Fitting a nanobody to an MpsC domain

How do you grip a protein surface where greasy side chains, charges of both signs and exposed backbone lie side by side? A binder has to cover the hydrophobic parts without leaving polar groups stripped of water and short of partners. That is the problem posed by a patch of helices and loops on our target, the Na+-translocating membrane potential-generating system MpsC domain-containing protein from Paenibacillus abyssi.

The target sequence is: MIEASVSKALTQWERDFLGRGSVEVKTDILRNMIVVLLKGVMTPAEKLLSKEKDSMLSIKKIRSDMIEAGLPELKSMIHESTSFQVVSFHTDISTKTGERLMVFMLDGNLEESLTSKN

The starting binder, a nanobody of 124 residues, is: QVQLQESGGGLVQAGESLRLSCAASGGTFSIRLMGWFRQAPGKEREFVASIFWNTGPTYAMDFVKGRFTISRDNSKNTLYLQMNSLKPEDTAVYYCAASKHLRYVFDPEGYDYWGQGTQVTVSS

Folding the sequences together gives this model.
């Protein structure tokens, strides 16, 4: 299934590029969007640092910079898995819950392509 | 194997400046993160500053913010730490470190490669 393939690729990307896999990765396909929820993305050191306001802002910046550094590989993996191009990407982390949301906007309706008769 | 060689340490008076260099050699294509740590006698190694090697963002601890600047020269595979307005409490062995991953910016256990260290001594 494409959802499982995307989740597996994201877990491997996180391990190879960031040095850590997520505890849980859930992928949903909605029209031209791939919506990914990652849980358990914060390290023990990051959880400790997030107790302070200034440190929490630094952690959000560092995590954003990490994603930006690896974004070309993420887009390539989505293209390889789906045959669609990523036209925009949106993400944020909740330091309170340790969850990250990722949304890949595609150049076509992936959901429709999956429900087409073969 | 990645090898790191620090230089530029020495004895200086409080208020003076010093620039540390760290030359990287060996399979450096895999490095994503480089940083500086320091260790004073009787203390644990502590994070000073780091840089995302390929994309450029930098991070530094509050105790050095405004005084220390981390930078890189990719053509020479060299990391720098410009240390201004030095204080006696900056006295330590300074270590260059590198990682193949971005995850453990603040934690020395997350860095894969280390230099031998260079002594910085700031007298009052």
């Amino acid at each position: 299934m494409i959802e499982a393939s995307v989740s597996k690729a994201l877990t491997q990307w996180e391990r190879d590029f960031l040095g850590r896999g997520s505890v849980e990765v859930k992928t949903d396909i909605l029209r031209n969007m791939i919506v990914v929820l990652l849980k358990g993305v914060m390290t023990p050191a990051e959880k400790l640092l997030s107790k302070e306001k200034d440190s929490m802002l630094s952690i959000k910046k560092i995590r954003s910079d990490m994603i930006e550094a690896g974004l070309p590989e993420l887009k390539s993996m989505i293209h390889e898995s789906t045959s669609f191009q990523v036209v925009s990407f949106h993400t944020d982390i909740s330091t309170k819950t340790g969850e990250r949301l990722m949304v890949f906007m595609l150049d076509g309706n992936l959901e429709e392509s999956l429900t087409s008769k073969n | 194997q990645v090898q790191l060689q620090e230089s530029g340490g020495g004895l200086v008076q409080a208020g003076e400046s010093l620039r540390l260099s760290c030359a990287a050699s060996g399979g450096t294509f895999s490095i994503r993160l480089m940083g500086w740590f320091r260790q004073a006698p009787g203390k644990e190694r502590e994070f000073v500053a780091s840089i995302f090697w390929n994309t450029g963002p930098t991070y530094a601890m509050d105790f050095v913010k405004g005084r220390f600047t981390i930078s890189r020269d990719n053509s020479k595979n060299t990391l720098y730490l410009q240390m201004n307005s030095l204080k006696p409490e900056d006295t330590a062995v300074y270590y260059c470190a590198a990682s193949k991953h971005l995850r453990y910016v603040f934690d020395p256990e997350g860095y894969d490669y280390w230099g031998q260290g260079t002594q910085v001594t700031v007298s009052s």

All structures and binding outcomes here are computational estimates, and none has been measured. Residues are numbered sequentially along each chain, not by an antibody scheme. A script picks the edits, and each mutant is built from and compared with the baseline, the best design so far.

We begin with His101Pro in CDR3, the binder's third variable loop. The starting design has no reliable placement on the target, so the histidine has no contacts to describe. Predicted binding is essentially unchanged, and the baseline stays. The mutant cannot be placed reliably either, which leaves no structural explanation.

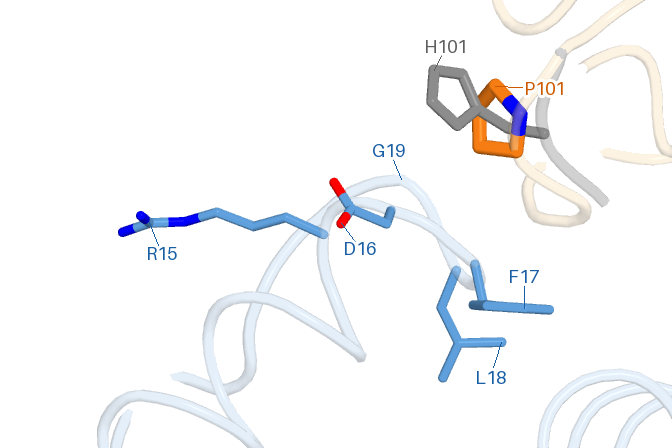
His101Pro near target Arg15 through Gly19, with the old side chain in gray, the new one in orange and target residues in blue. Dashes in these pictures mark polar contacts in a single prediction; the text goes by what most predictions agree on, which may be fewer bonds.

Phe106Leu, also in CDR3, replaces an aromatic ring whose contacts are likewise unknown. This mutant scores above the start and becomes the baseline. The binder now has a defined pose, with Leu106 against target Glu46, Leu49 and Leu57. A smaller, branched hydrophobic group may fit this helical surface better than a flat ring.

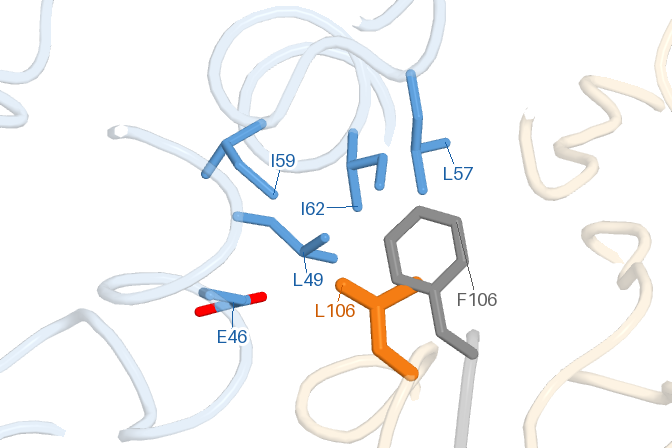
Phe106Leu with target Glu46, Leu49, Leu57, Ile59 and Ile62.

Tyr59His changes a CDR2 residue that touches target Leu57, Ile62 and Asp65 and hydrogen-bonds to that aspartate. The edit is predicted to improve binding and is carried forward. Histidine gives up Leu57 but keeps the rest, so a compact polar ring seems to suffice. Shifts elsewhere may also matter: binder Arg32 gains a hydrogen bond to the backbone of target Asp16, while binder Asp62 loses its bonds to target Ser55 and Met56.

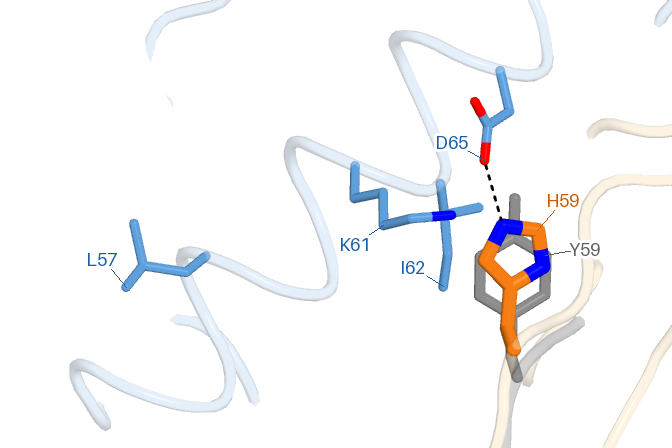
Tyr59His with target Leu57, Lys61, Ile62 and Asp65.

Arg32Lys + Asp107Glu preserves both charges. Arg32, in CDR1, bonds to target Asp16 and leans on Phe17, while Asp107, in CDR3, hydrogen-bonds to target Thr43 and the Ala45 backbone. Predicted binding is reduced, and the pair is dropped. Glu107 keeps those bonds, but Lys32 loses Asp16 and only grazes Phe17, and binder Leu102 loses its backbone bond to target Phe17. The missing guanidinium group is a plausible cause, though neither edit is tested alone.

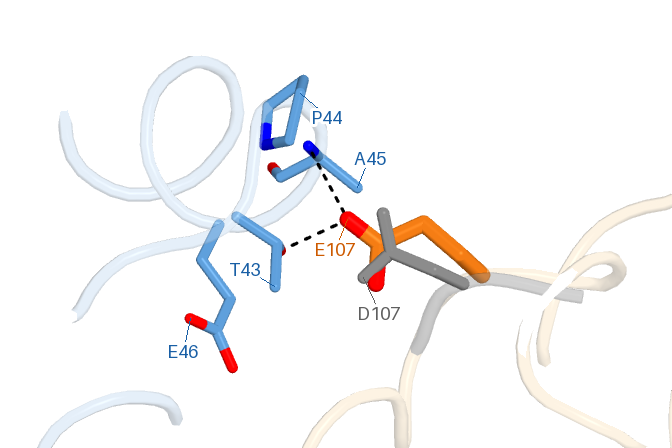
Asp107Glu with target Thr43, Pro44, Ala45 and Glu46.

In Phe52Tyr + Leu106Phe, the CDR2 ring resting on target Asp65 and Met66 gains a hydroxyl, and the leucine now touching target Ile62 reverts to phenylalanine. The mutant scores far below the baseline. Tyr52 keeps the same neighbors and Phe106 adds target Glu46 and Leu49, but binder Arg32 loses its hydrogen bond. The result agrees with the earlier preference for leucine at 106, although the hydroxyl may carry its own cost.

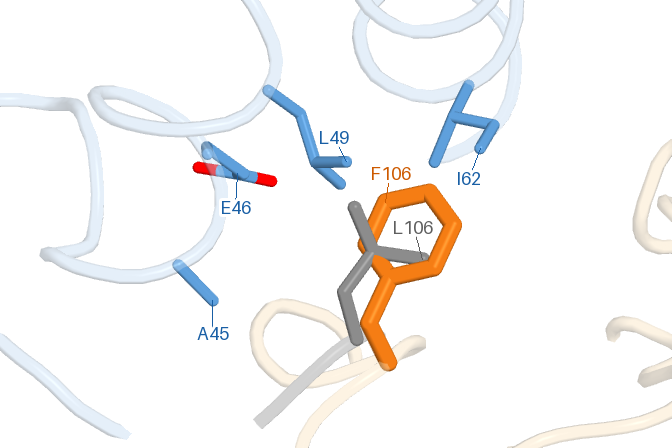
Leu106Phe with target Ala45, Glu46, Leu49 and Ile62.

Leu102Lys + Tyr104Asn alters the middle of CDR3. Leu102 pairs its backbone with target Phe17 and touches Met66, while Tyr104 hydrogen-bonds to target Arg20 and lies against Thr43. Together the edits are predicted to weaken binding greatly, and no dependable pose remains. Trading two large, fairly hydrophobic side chains for polar ones probably removes useful packing.

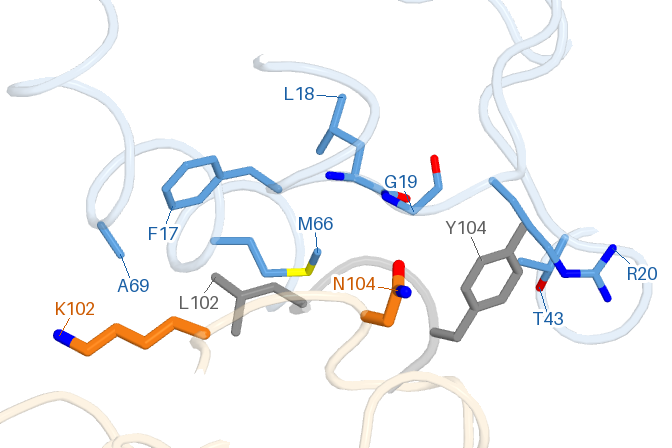
Leu102Lys + Tyr104Asn with target Phe17 through Arg20, Thr43, Met66 and Ala69.

His101Gln + Tyr104Leu replaces that same tyrosine along with the histidine lying against target Phe17, Leu18 and Gly19. Predicted binding is sharply reduced. Gln101 finds no lasting contact, Leu104 touches only target Gly19, and binder Arg32 and Leu102 lose their bonds to the target backbone. Hydrophobicity alone may not be enough at 104, but the glutamine could share the blame.

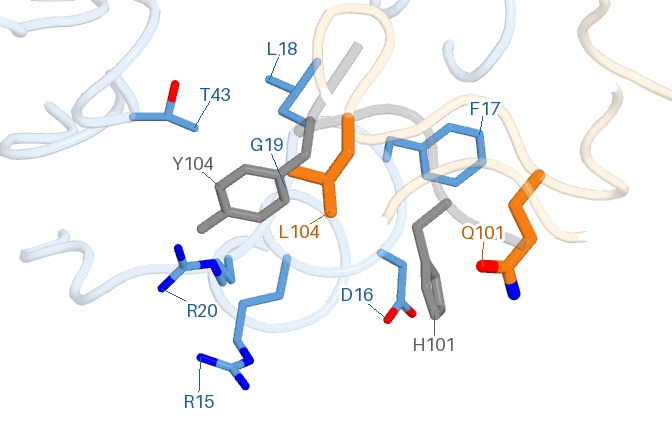
His101Gln + Tyr104Leu with target Arg15 through Arg20 and Thr43.

Thr58Pro + Tyr104His changes a CDR2 threonine that just brushes target Lys61 and puts a smaller ring in place of the tyrosine at target Arg20 and Thr43. This pair scores far below the baseline and cannot be placed with confidence. Proline may distort CDR2, or histidine may fall short of the tyrosine's reach.

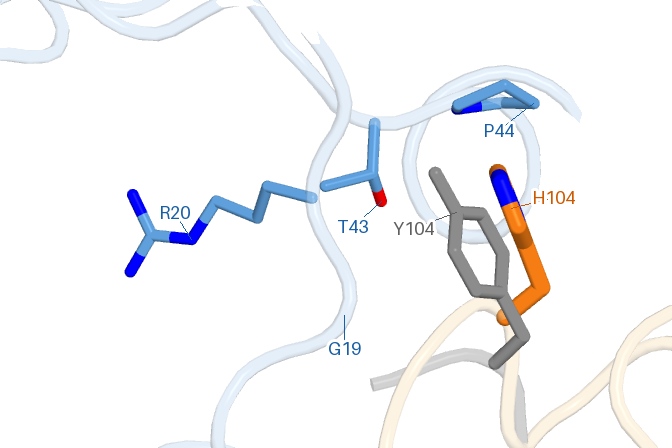
Tyr104His with target Gly19, Arg20, Thr43 and Pro44.

Ser99Asn + Arg103Asp combines two CDR3 edits. Ser99 has no stable target contact. Arg103 pairs its backbone with target Leu18 and hydrogen-bonds to the backbones of target Arg20, Gly40 and Val41, close to target Arg63. Predicted binding is improved, and both edits join the baseline. Asn99 also lacks a stable contact, while Asp103 keeps the Leu18 pairing and forms salt bridges with target Arg20 and Arg63. Turning repulsion into attraction is the likely reason, despite target Glu46 nearby, though the two edits are not separated.

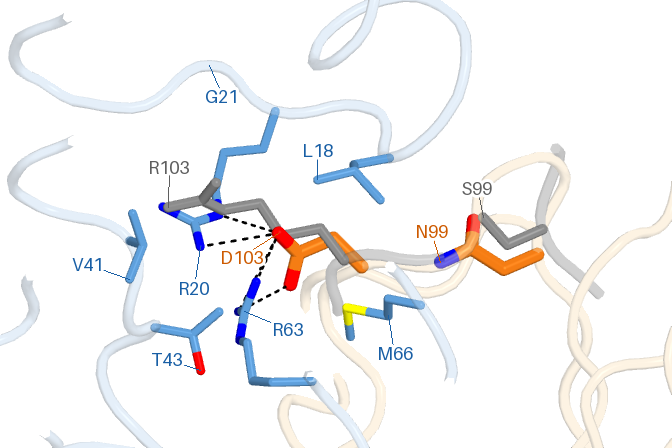
Ser99Asn + Arg103Asp with target residues including Leu18, Arg20, Val41 and Arg63.

His101Gly + Asp112Gln removes the side chain lying along target Phe17 to Gly19 and neutralizes a CDR3 residue with no lasting target contact. The mutant is predicted to strengthen binding and becomes the baseline. Gly101 only skims the target and Gln112 stays out of steady contact, but binder Leu102 gains a backbone hydrogen bond with target Leu18. Glycine may let the two backbones settle closer, although a contribution from Gln112 cannot be excluded.

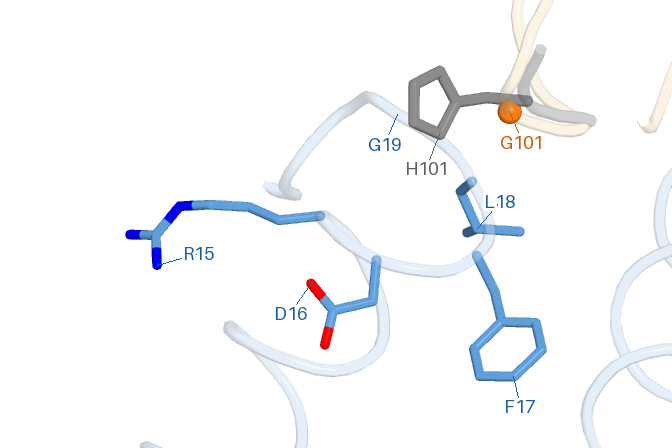
His101Gly with target Arg15 through Gly19.

Thr58Ile + Asp103Phe puts hydrophobic groups in place of the threonine near target Lys61 and the aspartate bridging target Arg20 and Arg63. It scores below the baseline. Ile58 makes no consistent contact. Phe103 lies against both arginines but cannot form salt bridges, and binder Leu102 loses its bond to target Phe17. This fits a preference for negative charge at 103.

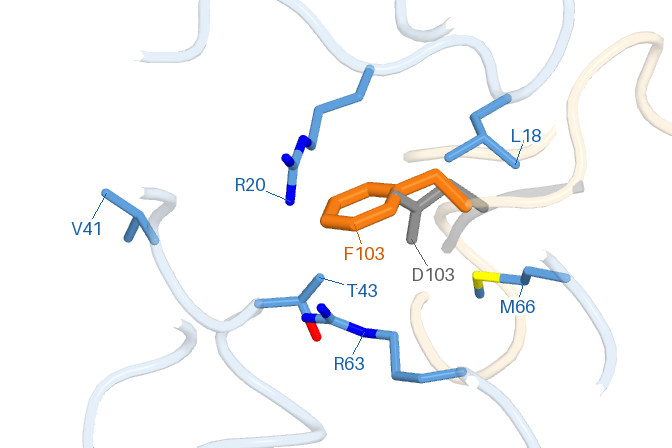
Asp103Phe with target Leu18, Arg20, Val41, Thr43, Arg63 and Met66.

Arg32Phe + Gly101Met replaces the arginine bonded to target Asp16 and the glycine skimming target Phe17 to Gly19. The combination is predicted to impair binding severely, and its pose is uncertain. Phenylalanine cannot supply the arginine's side-chain hydrogen bond, and methionine may crowd the neighboring backbones, so either could be responsible.

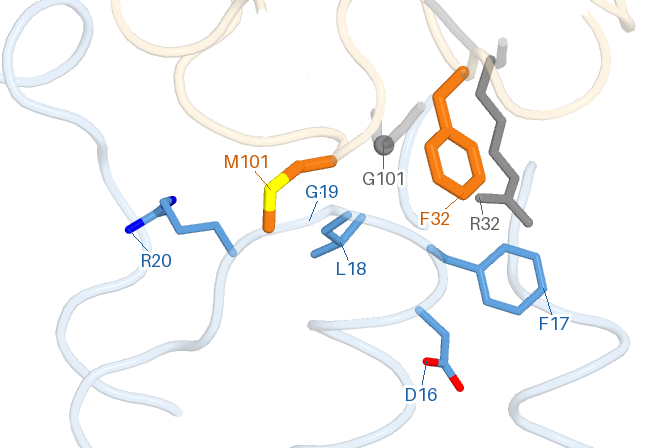
Arg32Phe + Gly101Met laid onto the earlier design's pose, with target Asp16 through Arg20.

Gly101Ala adds just a methyl group where the glycine passes the target. Predicted binding is reduced, so glycine stays. Ala101 touches target Leu18, but binder Leu102 loses its backbone bond to that residue. This single edit supports the idea that even a small side chain here obstructs the closest backbone pairing.

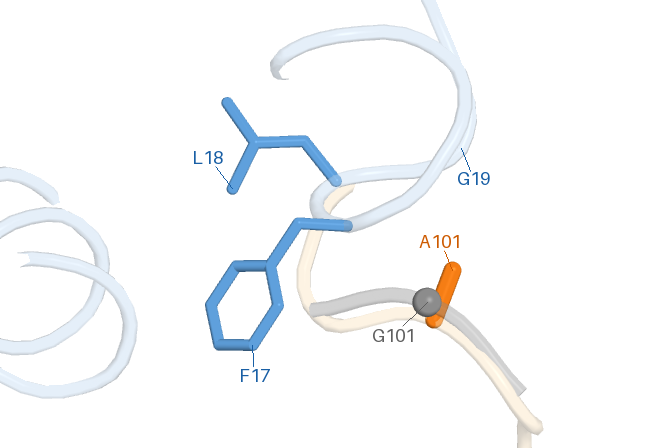
Gly101Ala with target Phe17, Leu18 and Gly19.

Leu102Trp enlarges the residue that rests on target Met66 and pairs its backbone with target Phe17 and Leu18. The mutant scores far below the baseline. Tryptophan touches target Phe17, Leu18 and Ala69 but loses Met66 and the Leu18 bond, and binder Arg32 loses its hold on the target. The indole seems too bulky to fit without disturbing its neighbors.

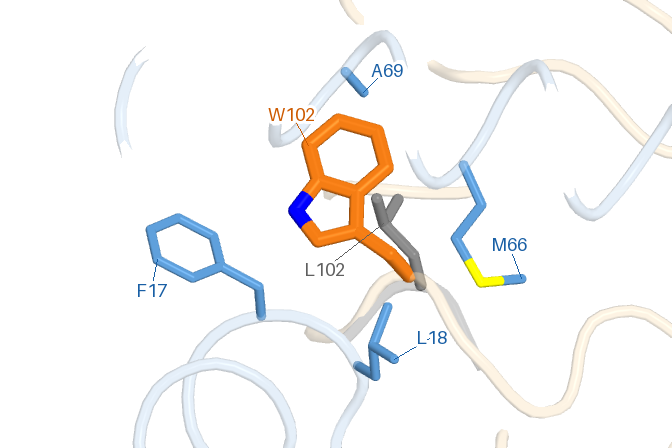
Leu102Trp with target Phe17, Leu18, Met66 and Ala69.

Asp107Leu swaps the carboxylate residue bonded to target Thr43 and the Ala45 backbone for a nonpolar one of similar shape. Predicted binding is greatly reduced, and no trustworthy pose emerges. Leucine's side chain cannot accept hydrogen bonds, which probably leaves polar groups at the start of this target helix without a partner.

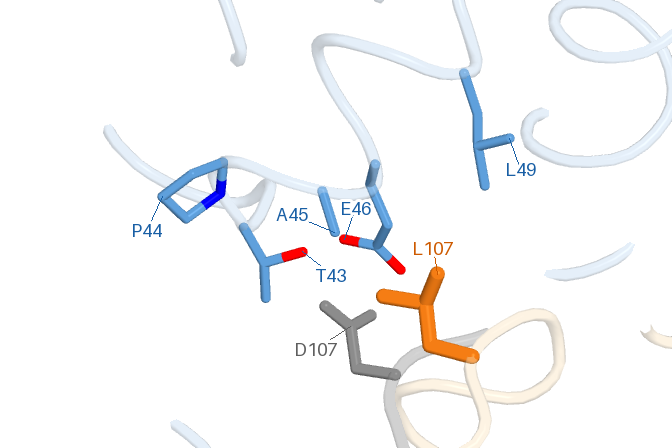
Asp107Leu with target Thr43 through Glu46 and Leu49.

Phe52Arg introduces a positive charge where the ring covers target Asp65 and Met66. The edit is predicted to weaken binding markedly, and the binder has no clear placement. Arginine could in principle pair with the aspartate, but this spot appears to depend more on nonpolar packing.

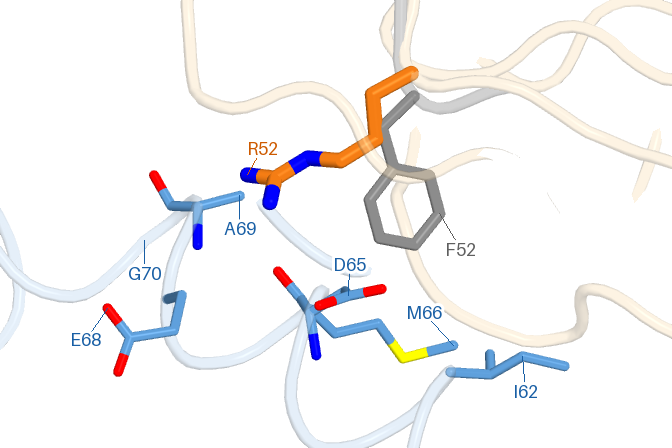
Phe52Arg laid onto the earlier design's pose, with target residues including Ile62, Asp65, Met66 and Ala69.

Leu102Lys + Asp103Gly changes both residues that pair with the target backbone at Phe17 and Leu18, one resting on target Met66 and the other bridging the two target arginines. It scores far below the baseline. The pose shifts, with Lys102 forming a salt bridge to target Asp16 and Gly103 bonding to that residue's backbone. These new links apparently do not repay the lost packing and charge pairing.

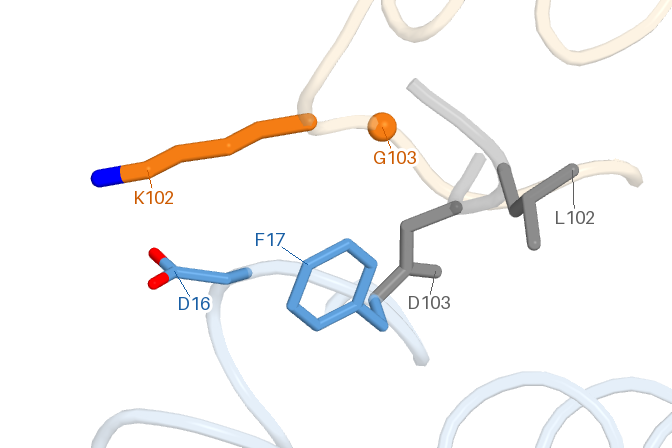
Leu102Lys + Asp103Gly with target Asp16 and Phe17, the old binder laid onto the new pose.

The best design overall carries Tyr59His + Ser99Asn + His101Gly + Arg103Asp + Phe106Leu + Asp112Gln. It scores far above the start and has a confidently predicted interface.

Its sequence is: QVQLQESGGGLVQAGESLRLSCAASGGTFSIRLMGWFRQAPGKEREFVASIFWNTGPTHAMDFVKGRFTISRDNSKNTLYLQMNSLKPEDTAVYYCAANKGLDYVLDPEGYQYWGQGTQVTVSS

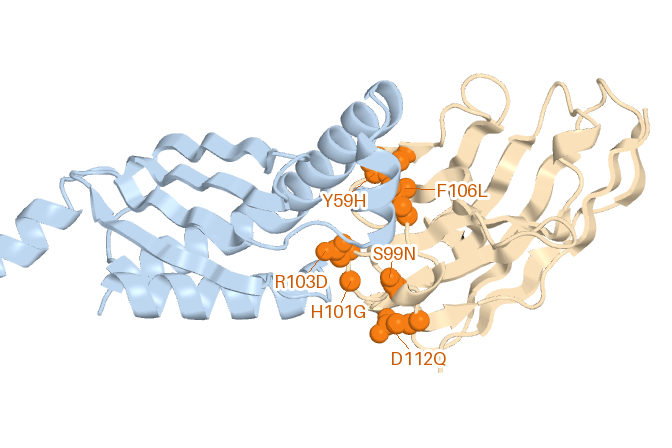
The final complex, with the target in pale blue, the binder in pale orange and side chains that differ from the start as orange spheres.

The predictions favor a binder whose CDR3 lies backbone to backbone with target Phe17 and Leu18. In that loop, they favor glycine at 101 to leave room, leucine at 102 to rest on target Met66, and probably aspartate at 103 to meet target Arg20 and Arg63. Leucine at 106 joins binder Val105 against target Ile62, and position 107 wants a hydrogen-bond acceptor such as aspartate for target Thr43 and Ala45. Binder Tyr104, against target Arg20 and Thr43, and binder Arg32, reaching target Asp16, also look worth keeping, though they are only ever edited alongside other residues.

In CDR2, the predictions favor a nonpolar ring at 52 over target Asp65 and Met66, and a compact hydrogen-bonding ring at 59 for Asp65. They argue against extra bulk at binder positions 101, 102 and 106, positive charge at 52 and probably at 102 and 103, and a greasy side chain at 107.